# Mutating a minibinder against a phage XkdN-like protein

The target was the phage XkdN-like protein from Peptostreptococcaceae.

Target sequence: MARNMEVITIEDILKRKEFFKNKKKEIKKLYVKSIDACIVVEKPDKELLFDVQEMDEEFADSYLVYECLKEPNLHSPEVLEAFKDKIKEPTDILFEIFDTFEVADIARKLVAMSGYDGVEEVEELKK

Starting binder sequence: MAERVREMLERARTREELVEALEEARARRLIKGVDYHRLVFYVYKYGDPDYVSEELVQEVVEAVEEALQ

Predicted structure:
């Protein structure tokens, strides 16, 4: 497919305000094989991505998924009440639903939504 | 501590009201998201829907103040 090789301008950005607004709010529907059902996740914001970098690697994946999972809503009073005596950490709820590596896979999808590998160098003039 | 968050905490009588104060604290960046979720979970674990003890409220106040440091 042909790419647009033109350099974006401020005028282009301002004309496309709705596009950039929606880009920040991106959501995705993901299919999870083990439960034969879909979930809905939201693109992580910058603050969340920086926070997880300060975390233990195993916890970082869980926290990222916990924050970004919109359906099912694991933050609701009903869910918190149901699991308060079964778990020690709020993120432990994920392992009542998902297998260990499914959480890691979802986290990887969330990082990809945030632009990982989304920038490529183009050929420069050689000297 | 932000004046609004302190006022909300001091007035909180229900679990929901404590959670609302924690939401404001997060929105004002007084606590990080991970601390917010841990505190909300703690409030659910030890608070009743219609009543939160003065002890629980004070523990939450202390946790928010500690997170500011």
């Amino acid at each position: 497919m042909a790419r647009n090789m033109e350099v974006i301008t401020i005028e282009d950005i301002l004309k496309r305000k709705e596009f950039f607004k929606n880009k920040k709010k991106e959501i995705k529907k993901l299919y999870v094989k083990s439960i034969d059902a879909c979930i809905v996740v939201e693109k992580p914001d910058k603050e969340l991505l920086f926070d997880v970098q300060e975390m233990d690697e195993e916890f970082a994946d869980s926290y990222l998924v916990y924050e970004c999972l919109k359906e099912p809503n694991l933050h609701s009073p009903e869910v918190l009440e149901a699991f308060k005596d079964k778990i020690k950490e709020p993120t432990d709820i994920l392992f009542e639903i998902f297998d260990t590596f499914e959480v890691a896979d979802i986290a990887r999808k969330l990082v990809a939504m945030s632009g990982y590998d989304g920038v490529e160098e183009v050929e420069e003039l050689k000297k | 501590m932000a004046e609004r968050v302190r006022e909300m905490l001091e007035r909180a009588r229900t679990r929901e009201e404590l959670v609302e104060a924690l939401e404001e604290a997060r929105a004002r960046r007084l606590i990080k998201g991970v601390d917010y979720h841990r505190l909300v979970f703690y409030v659910y674990k030890y608070g009743d829907p219609d009543y939160v003890s003065e002890e629980l409220v004070q523990e939450v106040v202390e946790a928010v103040e500690e997170a500011l440091q």

All structures were computed rather than measured, as was every verdict on whether a mutation strengthened, weakened or preserved binding.

## Helix 2 and the following loop

Carrying R15S, the binder was predicted to bind worse than the parent sequence, at this point the starting design. R15, in the binder's second helix, had formed a salt bridge with target E81, although it also lay near the like-charged target K84. Serine, short and neutral, made no lasting contact. The bridge was probably worth more than any relief from repulsion, so R15 stayed.

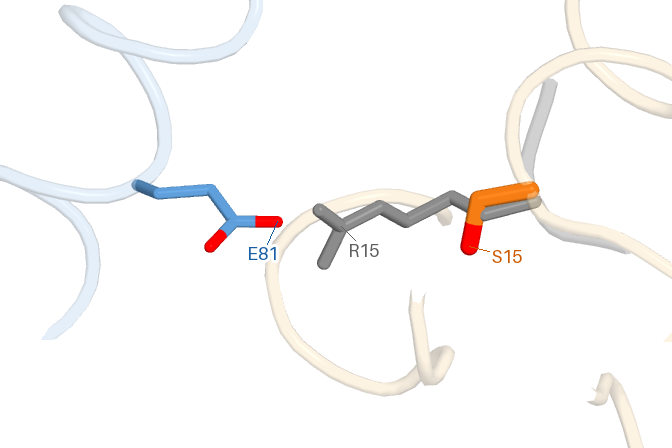
R15S beside target E81, with the old side chain in gray, the new one in orange and target residues in blue. Throughout, dashed lines are the polar contacts of just the one model drawn; the text counts only contacts that most of the models share.

Following R29K, the target was expected to be bound about as well as by the parent sequence. Lysine reproduced the salt bridge that this loop arginine had made with target E47, suggesting that either long, positive side chain would serve. Like every tie, it was not carried forward.

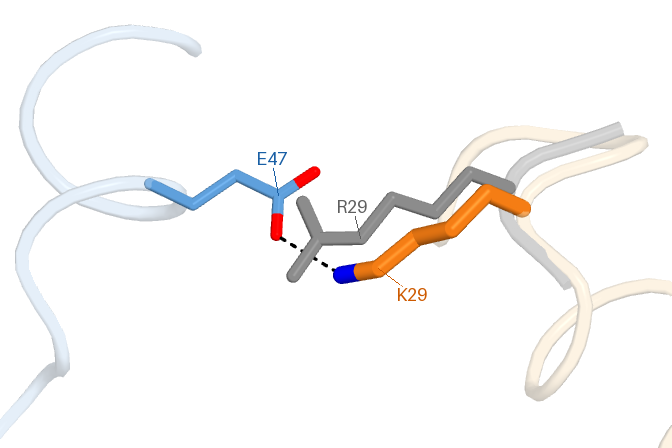
R29K beside target E47.

## The start of helix 3

The predicted affinity conferred by V34I roughly equaled that of the parent sequence. Both valine and isoleucine nestled against target M55, F59 and Y63, and both made a backbone hydrogen bond to Y63. This hydrophobic patch apparently had room for an extra carbon but offered no reward for it.

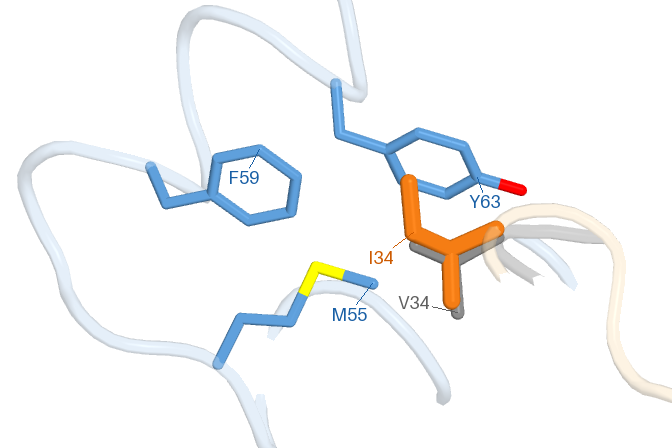
V34I with target M55, F59 and Y63.

With H37N, the binder was modelled as binding much like the parent sequence. Histidine had rested against target Y63, Y66, E67 and H75 and hydrogen-bonded to E67. The smaller asparagine kept only the packing on Y66 and the hydrogen bond, hinting that the polar link mattered more than the ring's broader contact.

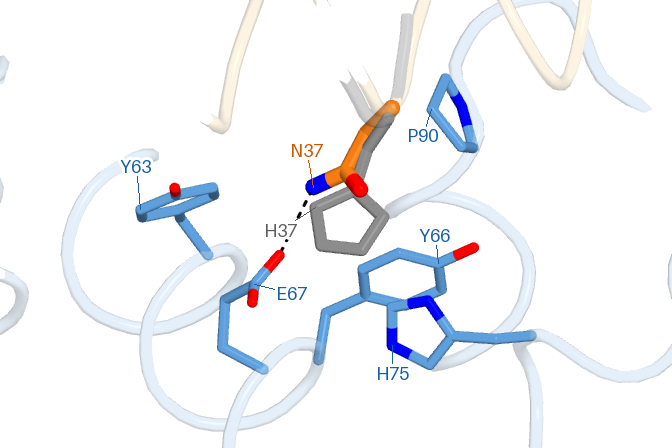
H37N among target Y63, Y66, E67, H75 and P90.

## Helices 1 and 4

After R4E and V61I were made together, the target was predicted to be bound better than by the parent sequence. Neither position, in the binder's first and fourth helices respectively, touched the target consistently before or after, so the contacts did not explain the gain. Neither mutation was tested alone, and both went into the new parent sequence.

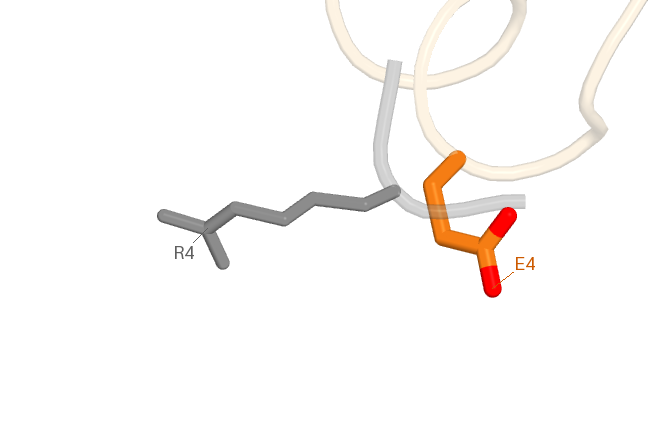
R4E, with no target residue close enough to be drawn.

## Along helix 3 and the loop leading into it

The computed affinity conferred by K32H trailed that of the parent sequence. This loop lysine, which had bridged to target E54 in the starting design, only grazed target D51 and E54 in the parent. Histidine settled against D51, while binder H37 lost contact with target H75 and binder F41 with target K88. A mostly neutral histidine may have suited this acidic spot less well than a flexible positive charge. K32 was retained.

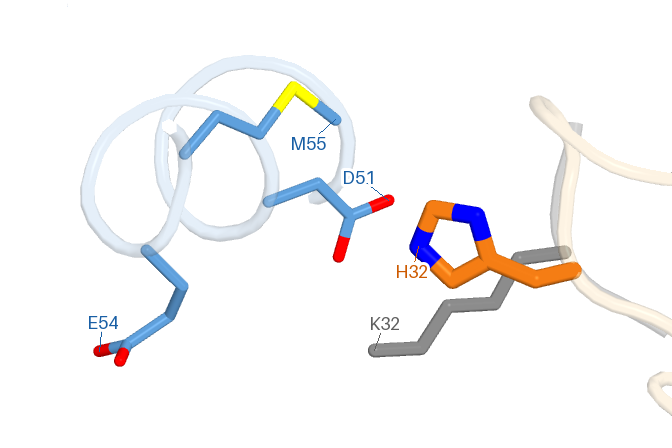
K32H near target D51, E54 and M55.

Carrying F41L, the binder was expected to bind better than the parent sequence. Phenylalanine, in the third helix, had lain against target K84, I87, K88 and P90. Leucine traded K88 for E89 and kept the rest. Its neighbors gained too: binder H37 reached target P90, and binder Y44 and K45 met target K84. The smaller hydrophobic side chain may have let the helix sit more snugly. F41L joined the parent sequence.

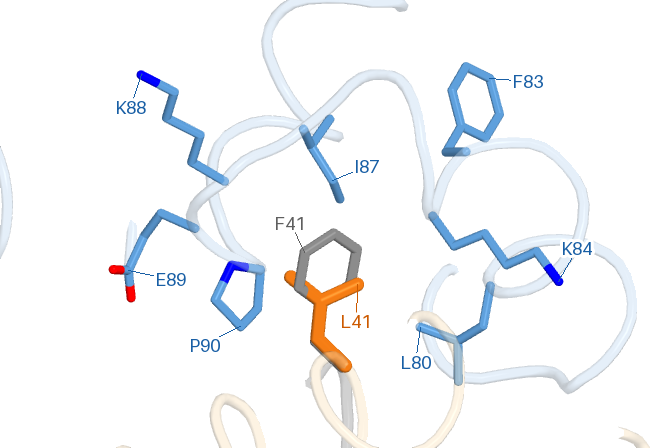
F41L against target L80, F83, K84 and the stretch from I87 to P90.

Following H37W, the target was predicted to be bound about as well as by the parent sequence. Tryptophan preserved the hydrogen bond to target E67 and the packing on Y66, H75 and P90, but no longer leaned on Y63 or E67. As with asparagine, size seemed to matter little while a neutral hydrogen bond remained. Histidine stayed in place.

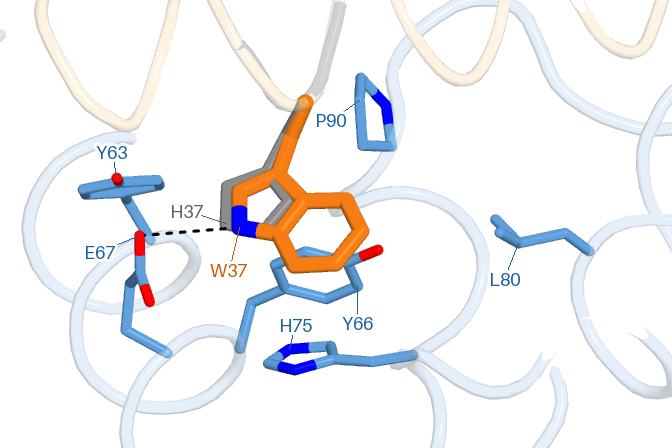
H37W among target Y63, Y66, E67, H75, L80 and P90.

The modelled affinity conferred by H37R exceeded that of the parent sequence. Arginine gave up contact with target Y63, still lay along Y66, E67, H75 and P90, and turned the hydrogen bond with E67 into a salt bridge. Meanwhile, binder R26 switched its salt bridge from target E67 to target E47. Arginine probably suited the site because its long stem could pack while its tip supplied the charge that asparagine and tryptophan had lacked. H37R was carried forward.

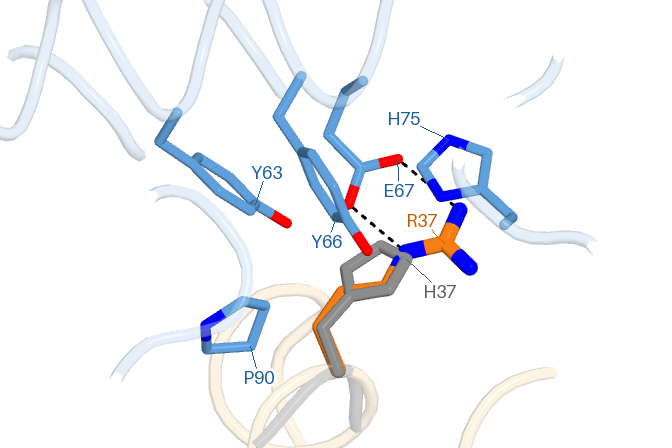
H37R among target Y63, Y66, E67, H75 and P90.

With both R26V and R37Y, the binder was predicted to bind worse than the parent sequence. Valine, in the second helix, lost R26's bridge to target E47 and found no other steady partner. Tyrosine kept R37's packing and added target Y63, but offered E67 only a hydrogen bond. Losing salt bridges plausibly caused the drop, though the cost could not be divided between the mutations. Both arginines stayed.

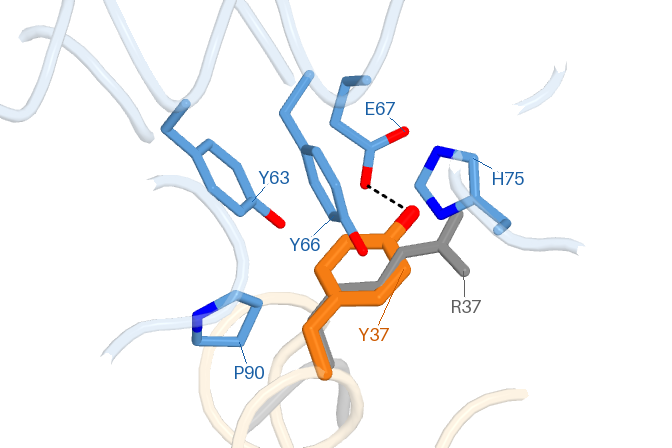
R37Y among target Y63, Y66, E67, H75 and P90.

Following V34E and R37M, the target was expected to be bound far worse than by the parent sequence. Glutamate only brushed target M55 and F59, losing valine's packing and its backbone hydrogen bond to Y63. Methionine touched target Y63, Y66 and P90 but let go of E67 and H75. The pair put a charge at a hydrophobic patch and removed one beside an acid, and either could have hurt. Neither was kept.

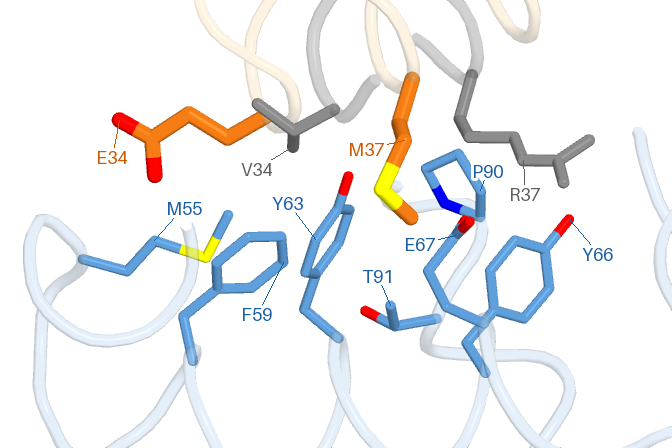
V34E and R37M with target M55, F59, Y63, Y66, E67, P90 and T91.

The predicted affinity conferred by R37F alone fell below that of the parent sequence. Phenylalanine covered all of arginine's packing partners plus target Y63, yet could form neither a salt bridge nor a hydrogen bond with E67. Binder R26 swung back from target E47 to E67, apparently without making up the loss. This strengthened the case that packing was not enough at position 37, and arginine remained.

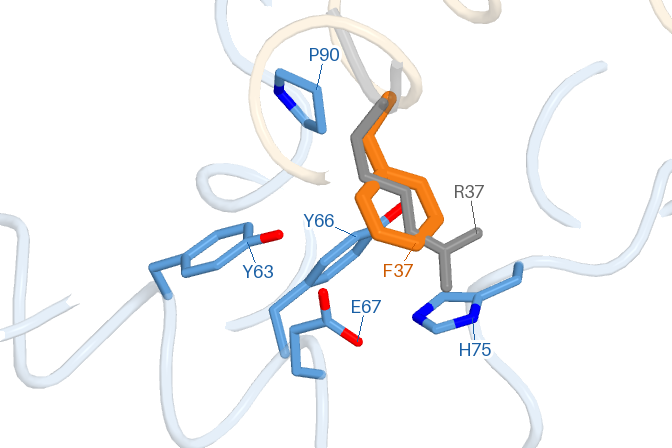
R37F among target Y63, Y66, E67, H75 and P90.

Carrying V34P, the binder was modelled as binding worse than the parent sequence. Proline still sat against target M55, F59 and Y63, but the backbone hydrogen bond to Y63 disappeared, and binder R37 stopped packing on target E67. Proline has no backbone NH to donate, which may explain why it fell short where isoleucine had not. V34 was retained.

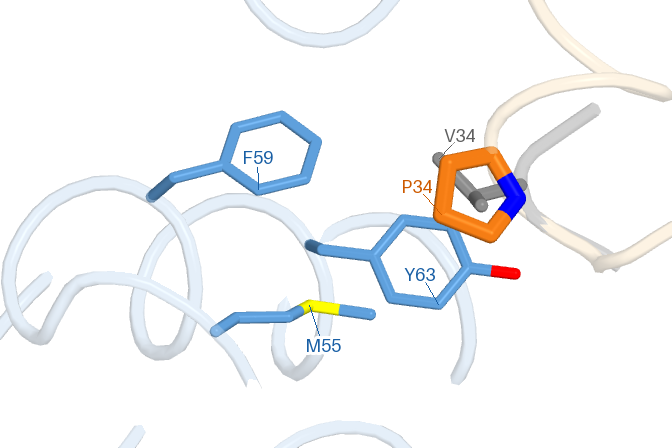
V34P with target M55, F59 and Y63.

Following Y44G, the target was predicted to be bound far worse than by the parent sequence. Tyrosine, farther along the third helix, had covered target P77, L80 and K84. Glycine kept only the backbone hydrogen bond to K84. The lost packing was the likely cause, and glycine's flexibility may also have loosened the helix. Y44 stayed.

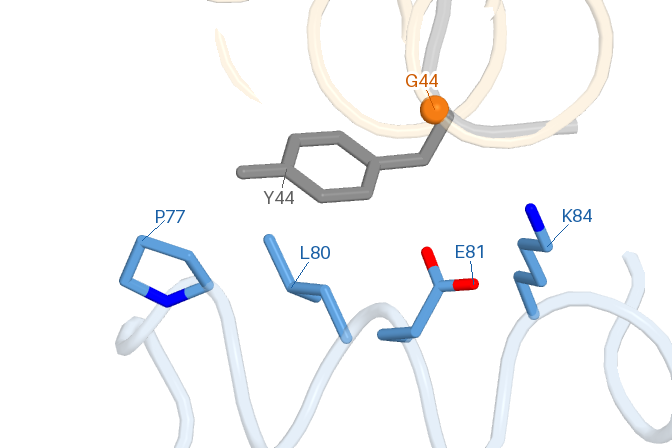
Y44G beside target P77, L80, E81 and K84.

The affinity expected from R37K and L41R together trailed that of the parent sequence by a wide margin. The complex could not be modelled with confidence, so the new contacts were unknown. Lysine preserved the charge that had faced target E67, whereas arginine put a bulky charge where leucine had met target K84, I87, E89 and P90. That made L41R a plausible suspect, but neither mutation was isolated, and both were dropped.

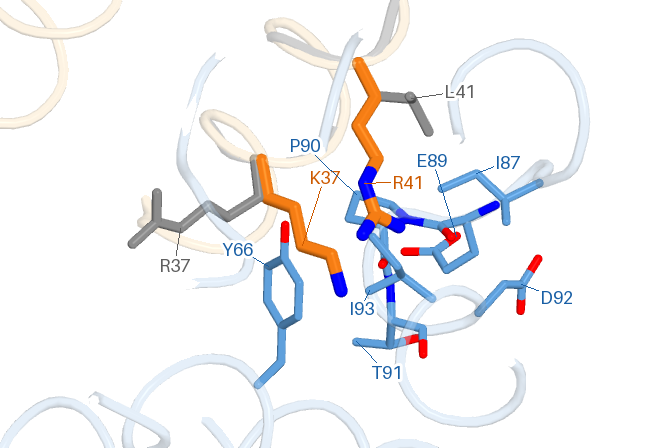
R37K and L41R laid onto the parent sequence's pose, with target Y66, I87 and E89 through I93.

## The loop after helix 3

With Y51N, the binder was predicted to bind like the parent sequence. Neither tyrosine nor asparagine made steady contact with the target from this loop, consistent with the lack of effect. Tyrosine stayed.

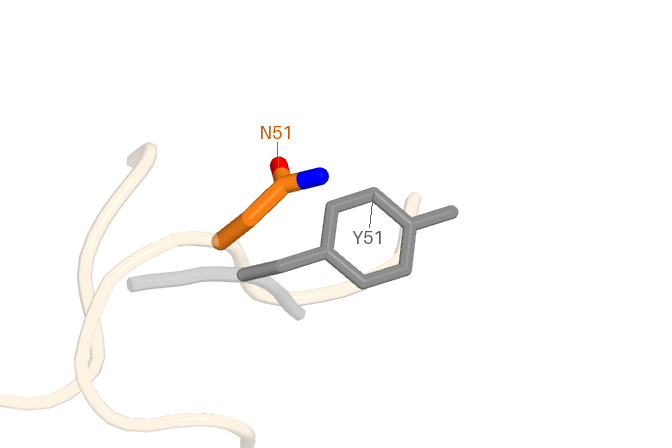
Y51N, with no target residue close enough to be drawn.

## What this target wants

The best design combined R4E, H37R, F41L and V61I. It had a confidently modelled interface and was predicted to bind far better than the starting design.

Final binder sequence: MAEEVREMLERARTREELVEALEEARARRLIKGVDYRRLVLYVYKYGDPDYVSEELVQEVIEAVEEALQ

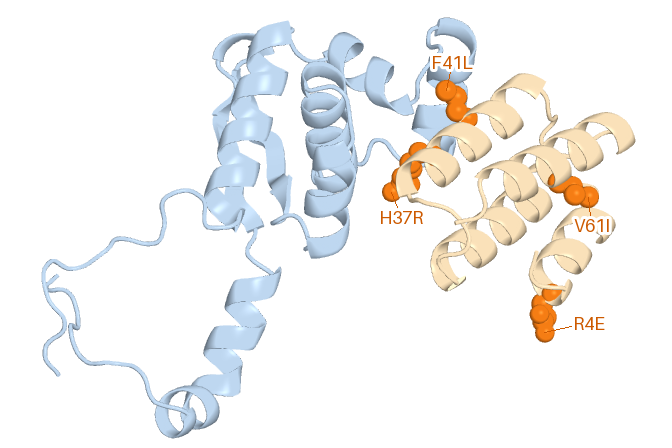
The final complex, with the target in pale blue, the binder in pale orange and side chains that differ from the start as orange spheres.

The predictions favored an interface carried by the binder's third helix. Position 34 suited valine or isoleucine against target M55, F59 and Y63, with a backbone able to hydrogen-bond to Y63. Position 37 did best with arginine, which combined packing with a salt bridge to target E67. Leucine was preferred to phenylalanine at 41, beside target I87 and P90, and tyrosine at 44 supplied important cover for target P77, L80 and K84.

Around that core, the models favored positive side chains facing the target's acids: R15 for E81, arginine or lysine at 29 for E47, and K32 for E54. Binder R26 and R38 also bridged to target E47 and E89, though neither was tested alone.

The predictions argued against serine at 15, histidine at 32, proline at 34, a purely hydrophobic ring at 37 and glycine at 44. Charges at the hydrophobic positions 34 and 41 also looked risky, although each was tried only alongside a second mutation.